The binder covers a patch of helices and adjoining loops on its target, an anti-sigma factor antagonist from Nocardioides. The patch mixes nonpolar side chains with small residues that leave the backbone accessible, and charged groups lie around it. The binder is a helical miniprotein of 73 residues. Every structure and outcome here is a computed prediction, and none has been tested by experiment.

Target sequence: MQFSLQSTVTPPDVTLELSGELDIFTADQVSREVDRALWSGCRRALLDTSEVTFVDASALGVLARARDLMRSCAGTMEIVSFSPVVLRLCLLTGLSSLLSDPPKAAVAS

Starting binder: NSIREFVDEVIDQVDDEEEKELLRELFGNAYNAEERYERRGGPDSDEVEEKIRFILYDLAENVEEVVEEERRQ

Backbone model:
């Protein structure tokens, strides 16, 4: 599946809908869109990754750096929709702060 | 190369086999990230290679911190 990125601006928010493969090249495209939105006055970036089918370590790092840039400009960036694999990878790599409202451990009954 | 060795050493510290496999795939998919970048039309440069190296080291260090934190319990 080819990578696609759809950007929707609802100030002060920008929502980025991602699909396909997330690697260093396509994550750079996401980072550039976040930067463009920041220049337009947005301060809250919301990423929908539910249709992402592939992610590697380099892409994850680019996203973390983009979040740090937003924070340095008094903004925020969060992944608001994510697959179980993306959740697990963020937890394993100490990047749970990229996730909006990460799920708590299931209560055993 | 030293990044692959470091990543392997960090992943070896993870106790859960399913988690090890997820991490092997995550990092393994990135070892050809420069090739993939160039194939998609990115410029050939030492800058992107160095960027990838820093990212992989940083991420592997994060994994190591997660493992150490879990073991303190």
């Amino acid at each position: 599946m080819q990578f696609s990125l759809q950007s929707t601006v609802t100030p002060p928010d920008v929502t980025l809908e991602l699909s396909g493969e997330l690697d260093i090249f396509t994550a750079d495209q996401v980072s550039r869109e976040v930067d463009r939105a920041l220049w337009s006055g947005c301060r809250r970036a919301l990423l929908d990754t539910s249709e992402v089918t592939f992610v590697d370590a380099s892409a994850l790092g680019v996203l973390a750096r983009a979040r740090d840039l937003m924070r340095s400009c008094a903004g925020t960036m969060e992944i608001v929709s994510f697959s179980p694999v993306v959740l697990r990878l963020c937890l394993l790599t100490g990047l749970s702060s990229l996730l909006s409202d990460p799920p708590k451990a299931a209560v055993a009954s | 190369n030293s990044i692959r060795e470091f990543v392997d050493e960090v992943i070896d510290q993870v106790d859960d086999e399913e988690e090890k496999e997820l991490l092997r795939e995550l990092f393994g998919n990135a070892y050809n990230a420069e090739e993939r970048y160039e194939r998609r039309g990115g410029p050939d440069s030492d800058e992107v290679e160095e960027k990838i190296r820093f990212i992989l080291y940083d991420l592997a260090e994060n994994v190591e911190e997660v493992v150490e934190e879990e073991r303190r319990q």

At the start, the binder's second and third helices make the contacts. Its L22, L23, L26, L59 and V63 lie against a mostly nonpolar area that includes target A57, L60, L89, L92 and T93, while its Y37 and I52 meet target I24. Salt bridges reach target E21, D23, D28 and R88. All mutations are in the binder, and each round is made from, and compared with, the best design so far.

What does R36→K + I55→A do to the starting design? The modelled interaction gets much weaker. Binder R36 formed a salt bridge with target D23, whereas lysine finds no steady partner, and binder R40 loses its salt bridges too. On the third helix, I55 lay against target S58, G61 and R65, but alanine reaches only S58. Lost charge pairing and lost nonpolar contact could each contribute. The starting design is kept.

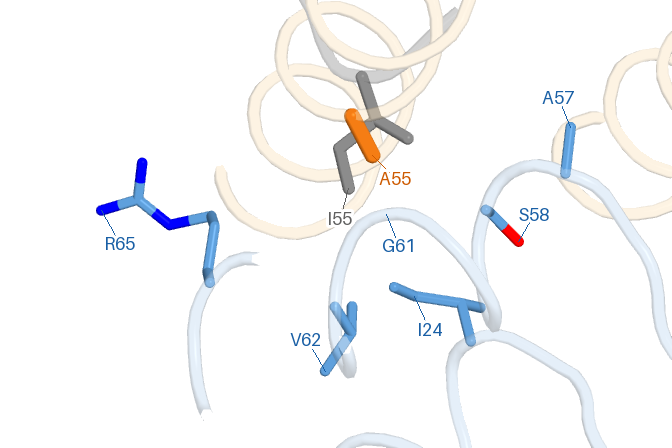
I55→A beside target S58, G61 and R65, with the old side chain in gray, the new one in orange and target residues in blue. In every panel, a dashed line is a polar contact in that particular model; the text goes by what most predictions agree on, which may be fewer bonds.

How does L23→T + A33→L + G42→E fare? Predicted affinity falls sharply, and the binder has no reliable placement, so its new contacts are unknown. Binder L23 had rested on target L92, a partner that should suit leucine better than the smaller, polar threonine. Binder A33 and the loop residue G42 only grazed the target, and larger side chains there may crowd it.

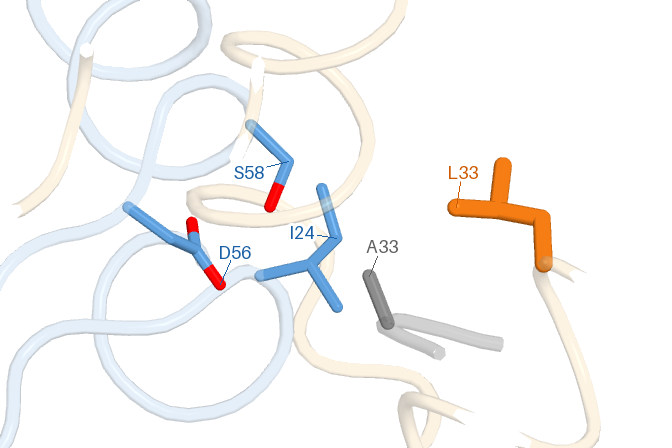
A33→L near target I24, D56 and S58, with the variant laid onto the earlier design's pose.

What follows from L23→I + A30→Q + I55→V? This variant is far inferior by the score, and its position on the target is uncertain. Binder A30 sat against target D56 and A57, where glutamine may not fit. The other mutations stay nonpolar but reshape the side chains that met target L92 and the stretch around target G61. Any of them could be responsible.

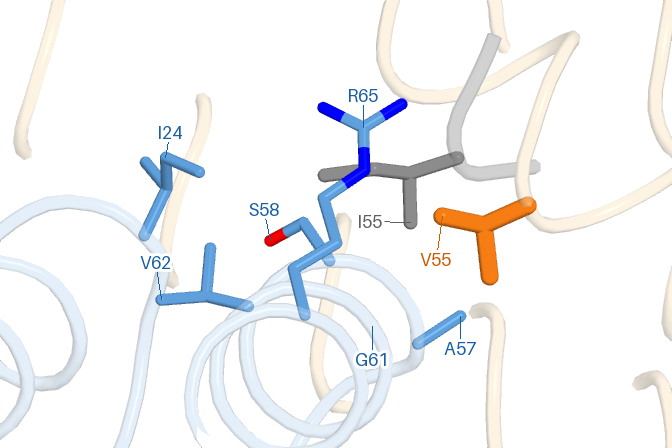
I55→V near target S58, G61 and R65, with the variant superimposed on the earlier pose.

Consider D58→T + L59→F + V66→F, all on the third helix: what happens? The modelled interaction weakens greatly, and no dependable arrangement of the complex emerges. Binder L59 had fitted against target A57, T93 and L95, while binder D58 and V66 made only glancing contact. Two added aromatic rings may be more than this face of the helix can accommodate.

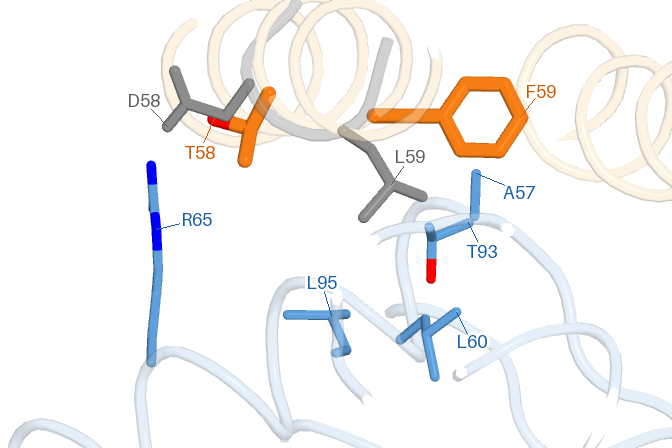
L59→F + D58→T near target A57, R65, T93 and L95, with the variant placed on the earlier pose.

What is the effect of L26→F + D58→S? Predicted affinity rises. Binder L26, on the second helix, touched target D56, A57, L60 and L89 and made a backbone-to-backbone hydrogen bond with A57. Phenylalanine keeps all of this and also reaches target V55 and T93. Nearby, binder L22 trades target L92 for L89, and binder E25 meets target F54.

Binder S58 has no steady contact, and the aspartate it replaces only brushed target R65. Fuller packing by the ring is therefore the likelier explanation, although neither mutation is tried alone. Both are carried forward in what is now the best design so far.

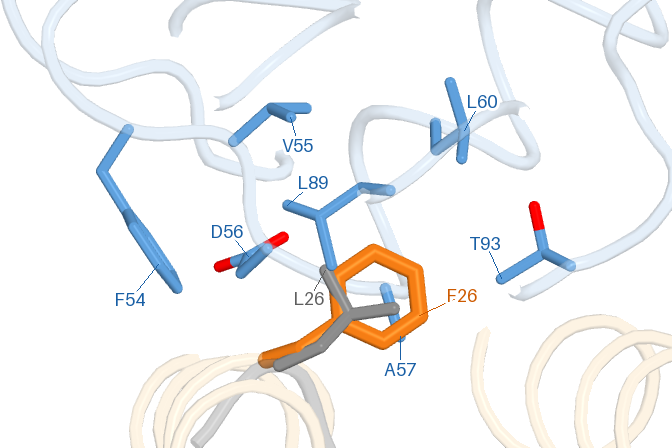
L26→F among target V55, D56, A57, L60, L89 and T93.

Where does E19→D + F26→Q lead? It leads to a much weaker modelled interaction. Binder D19 preserves the salt bridge to target R88 and the contact with target L92. Binder Q26 keeps the backbone hydrogen bond but loses the packing against target V55, A57, L60 and T93. A polar amide is probably a poor substitute for the ring in these largely nonpolar surroundings.

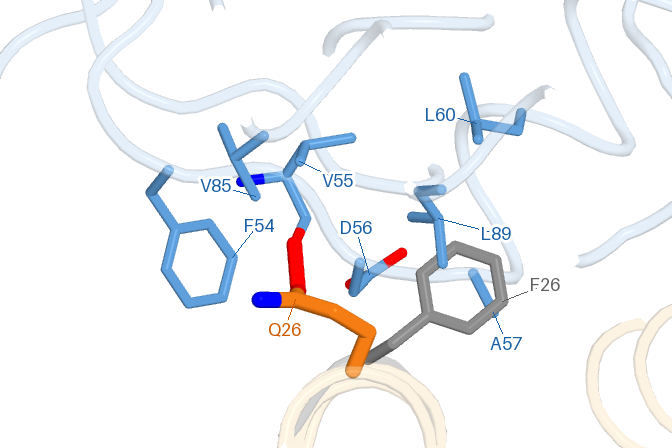
F26→Q among target V55, D56, A57, L60 and L89.

How does F27→M + I55→Y compare? By the score it is greatly inferior. Binder F27 rested on target A57, which methionine hardly reaches. Tyrosine at binder position 55 adds target S58 and V62 to the isoleucine's contacts with G61 and R65, but binder E25 and N29 lose their partners. The bulky tyrosine may disturb how the helices sit, or the missing F27 ring may matter more.

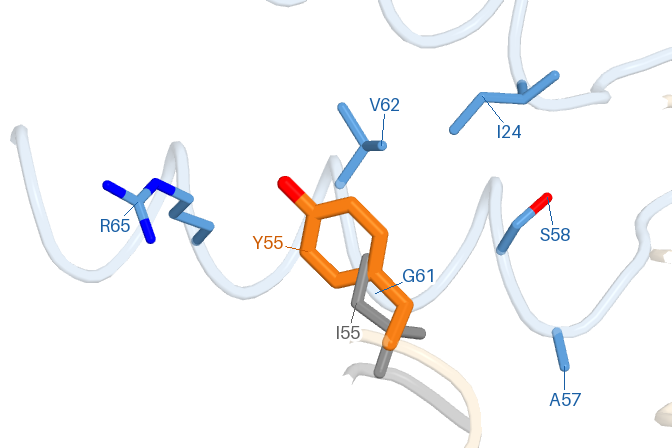
I55→Y beside target S58, G61, V62 and R65.

What comes of F26→Q + N29→H + V63→M? Predicted affinity drops steeply. Of the ring's packing partners, binder Q26 retains only target L89. Binder H29 gains a hydrogen bond to target D56 and a contact with target F54, and M63 touches target T93 as valine did. Glutamine at position 26 has now fared badly with different companions, which suggests that new contacts nearby cannot replace the ring's packing.

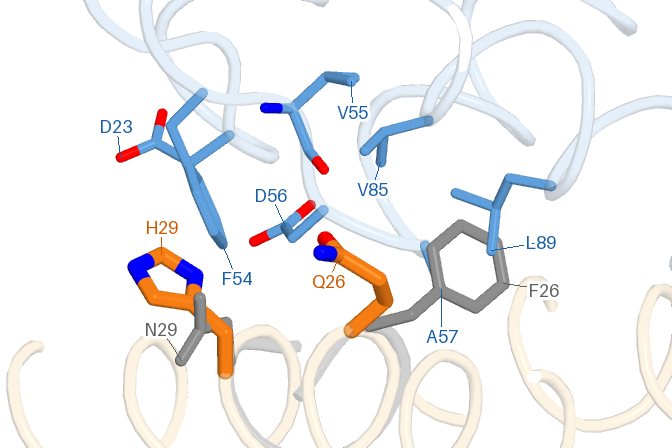
F26→Q + N29→H near target F54, D56, A57 and L89.

What does E25→G + N62→D change? The modelled interaction becomes far weaker. Binder E25 lay against target F54, which glycine scarcely touches, and glycine also tends to destabilize a helix. Binder N62 hydrogen-bonded to the backbone of target T93, whereas aspartate bonds to the backbone of target G94. Binder F26 also loses target T93, and F27 loses target A57, so the cost may lie in a loosened center.

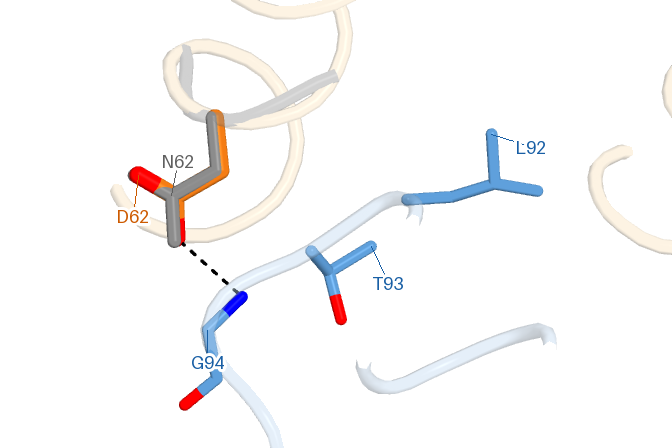
N62→D beside target L92, T93 and G94, with the old binder laid onto the new pose.

Take E25→D + R36→H + F54→L: how does the design respond? Predicted affinity is essentially unchanged, and the mutations are not kept. Binder D25 still touches target F54. The binder's own position 54 only skims target R65, as either residue. Binder H36 stays against target F25 but gives up the salt bridge to target D23, suggesting that this charge pair is dispensable here.

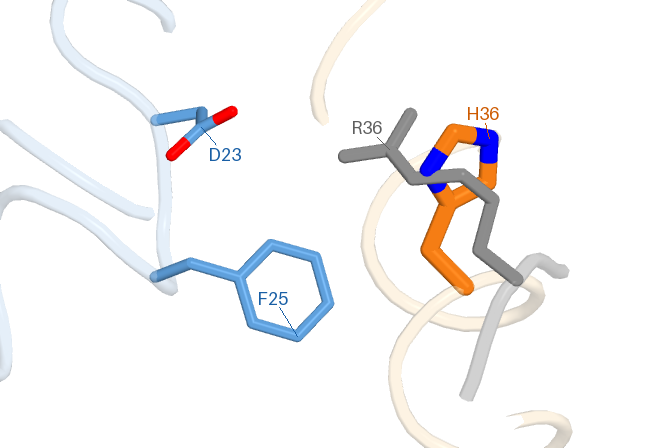
R36→H beside target D23 and F25.

What happens with L22→T + F26→M? The result is inferior by the score. Binder L22 lay against target F54, R88 and L89, while threonine touches only target L92. Methionine at binder position 26 keeps the ring's contacts except for target V55. A flexible nonpolar chain seems to fill much of that space, but with position 22 also reduced, the packing is probably less complete.

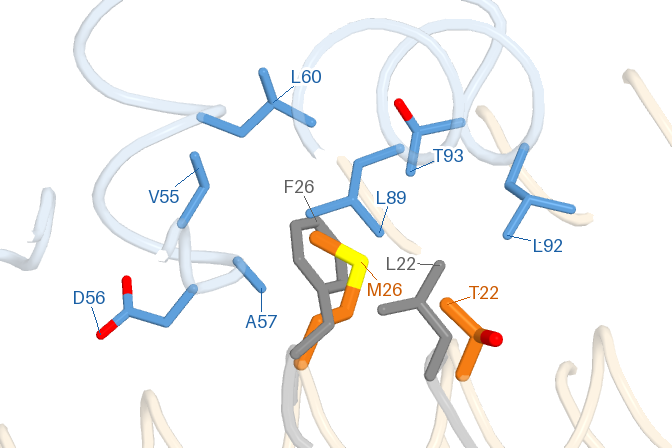
F26→M + L22→T among target V55, A57, L60, L89, L92 and T93.

How does the design fare with L22→I + F54→M? Its modelled interaction gets weaker. Binder I22 keeps target R88 and L89 but exchanges target F54 for L92, and binder E25 loses target F54 as well. Binder M54 has no steady contact, though the phenylalanine there had very little. Shape may matter at position 22, since isoleucine has the same size as leucine but branches closer to the backbone.

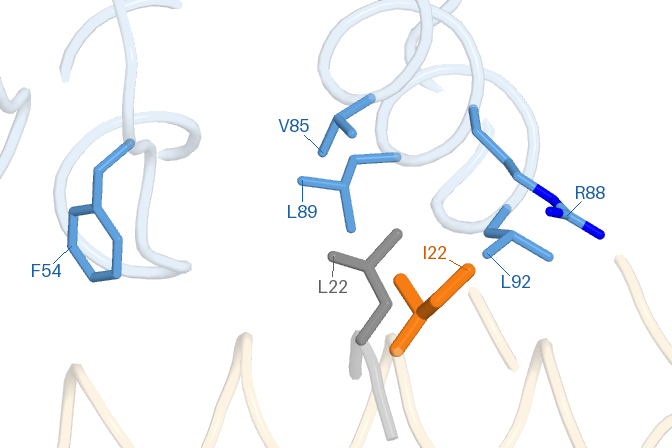
L22→I near target F54, R88, L89 and L92.

What does F26→Y + N29→K bring? It brings a large fall in predicted affinity. Binder Y26 has the same partners as phenylalanine, and K29 keeps target D56 while adding a salt bridge to target E21. The only contact lost is between binder Y37 and target F25, so the contacts do not readily explain the size of the fall. Burying tyrosine's hydroxyl among nonpolar groups is one possible cost.

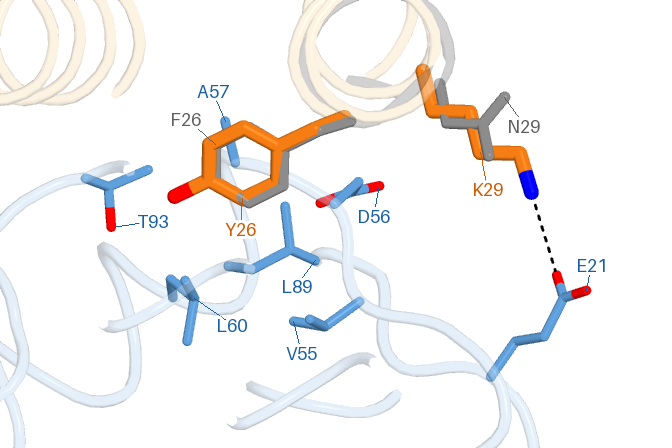
F26→Y + N29→K near target E21, D56, A57, L60 and L89.

What is the outcome of L22→V + F26→Y + R40→Q? The modelled interaction is again much weaker. Binder V22, like threonine earlier, reaches only target L92. Binder Y26 now hydrogen-bonds to the backbone of target V85 and keeps the backbone bond to A57, but packs only against L89. Binder Q40 loses arginine's contact with target F25. The hydroxyl may be finding a partner at the expense of packing, though the other mutations also remove contacts.

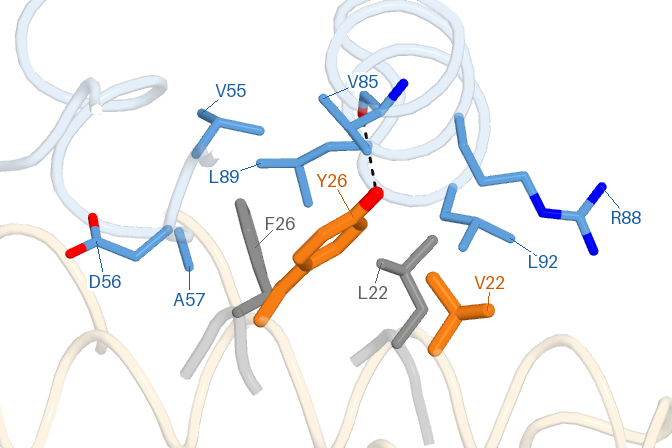
F26→Y + L22→V near target A57, V85, R88, L89 and L92.

How does E19→D + Y37→A + V63→A turn out? By the score it is about level with the best design so far, which stays in place. Binder D19 holds the salt bridge to target R88. Binder A37 keeps target F25 but loses I24, and A63 no longer reaches target T93. The binder shifts, bringing its P43 against target I24 and F25, which may make up for the smaller side chains.

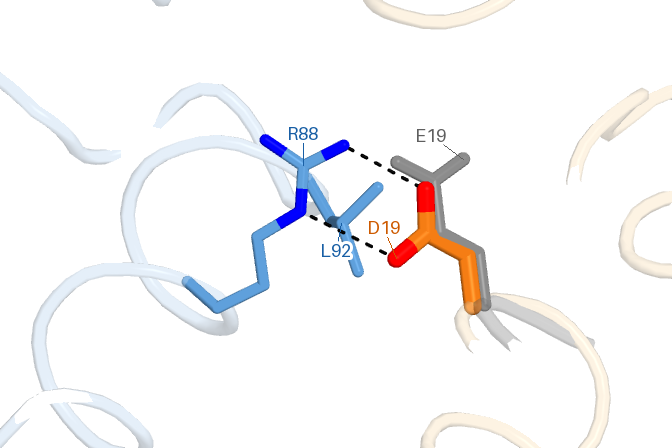
E19→D beside target R88 and L92.

What results from F27→H + I55→L + N62→R? Predicted affinity falls a long way, and the binder cannot be placed with confidence. Histidine is more polar than the binder F27 that lay on target A57. Leucine reshapes the side chain that faced target G61 and R65, and arginine is much longer than the asparagine that bonded to the backbone of target T93. Their separate effects cannot be told apart.

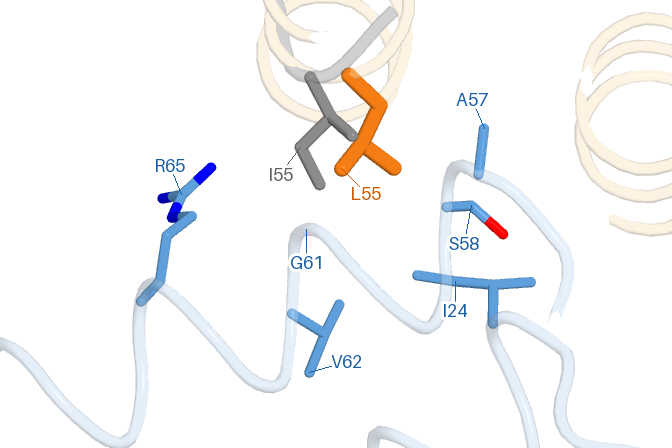
I55→L near target S58, G61 and R65, with the variant overlaid on the earlier pose.

What about F26→G + K51→M? This pair is far inferior by the score and yields no trustworthy pose. Glycine removes the whole binder side chain that spanned target V55, L60, L89 and T93, and may loosen the helix. Methionine cannot form the salt bridge that binder K51 made with target D28. Given the other results at position 26, the missing ring is the likelier cause.

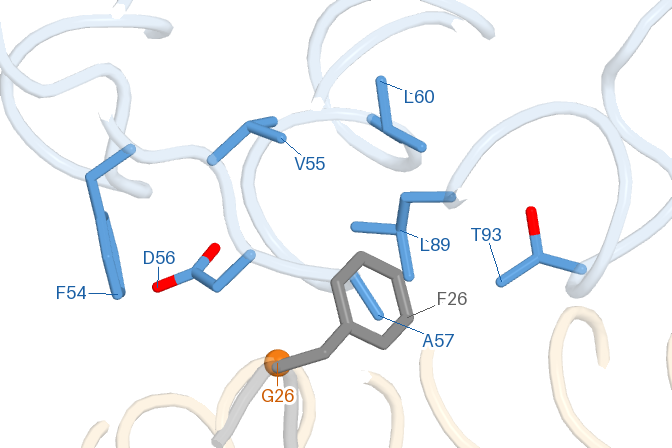
F26→G among target V55, A57, L60, L89 and T93, with the variant set on the earlier pose.

What does E19→D + D44→E + E49→R do? The modelled interaction gets stronger, and all three mutations are carried forward. Binder D19 keeps the salt bridge to target R88 and the contact with L92, but no longer packs against R88. Binder positions 44 and 49, on the third helix, have no steady target contact before or after, so the contacts do not explain the gain. Helix stability or overall charge may play a part, and E19→D cannot take the credit, having also appeared in variants that did not improve.

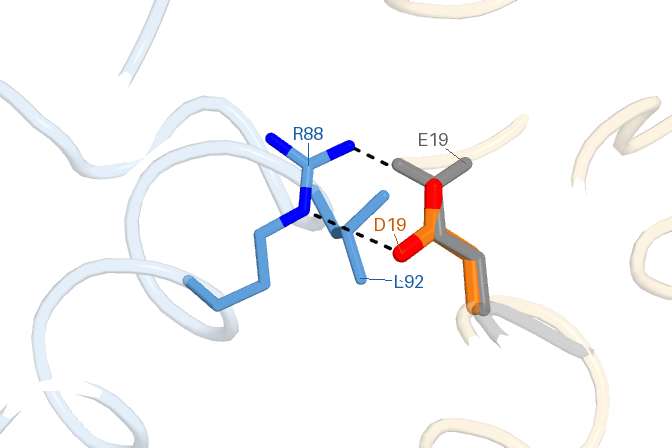
E19→D next to target R88 and L92.

How does G42→D + K51→L compare with this design? Predicted affinity stays about the same, so neither mutation is kept. Binder position 42 has no steady contact either way. Binder L51 gives up the salt bridge to target D28 and lies against target S58, G61, V62 and R65. The binder shifts, and its E47 pairs with target R65, while its N62 loses the hydrogen bond to target T93. These gains and losses appear to balance.

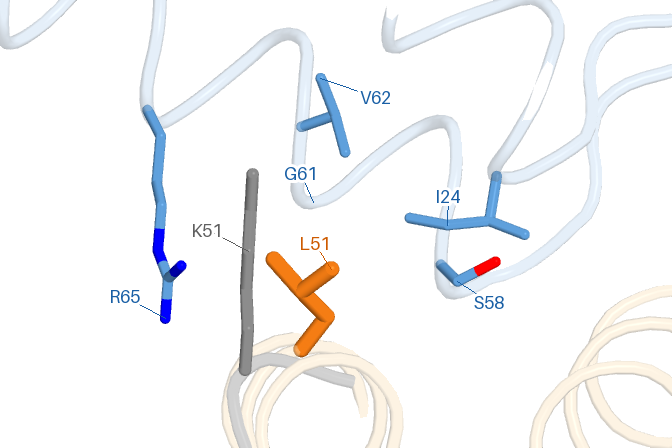
K51→L beside target S58, G61, V62 and R65, with the old binder superimposed on the new pose.

The best design overall carries E19→D + L26→F + D44→E + E49→R + D58→S. It is superior to the start by the score, and its interface is predicted with confidence.

Final binder: NSIREFVDEVIDQVDDEEDKELLREFFGNAYNAEERYERRGGPESDEVREKIRFILYSLAENVEEVVEEERRQ

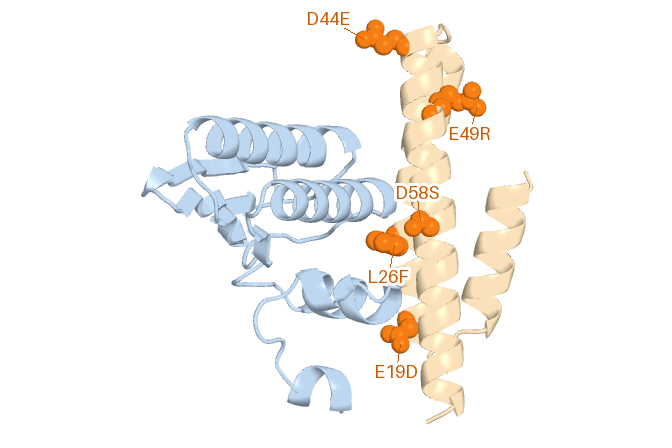
The whole final complex, with the target in pale blue, the binder in pale orange and the side chains that differ from the start as orange spheres.

What, then, does this target want from a binder? The predictions favor phenylalanine at binder position 26, filling the space among target V55, A57, L60, L89 and T93 while its backbone hydrogen-bonds to A57. They favor leucine at binder position 22, against target F54, R88 and L89, and an acidic residue at position 19 to pair with target R88. Around this center, the favored design keeps nonpolar L23 on target L92, F27 and L59 on target A57, and I55 on target G61, with N62 bonding to the backbone of target T93.

The edges look more forgiving, since variants that lose the salt bridge to target D23 or D28, or shrink binder Y37 and V63, can hold their predicted affinity. The predictions disfavor glutamine, tyrosine, glycine and, less severely, methionine at binder position 26, and threonine, valine or isoleucine at position 22. Every variant that replaces binder I55 or enlarges A30, A33 or L59 also fares badly. Because mutations always come in groups, these preferences are inferences, best supported at position 26, where different combinations point the same way.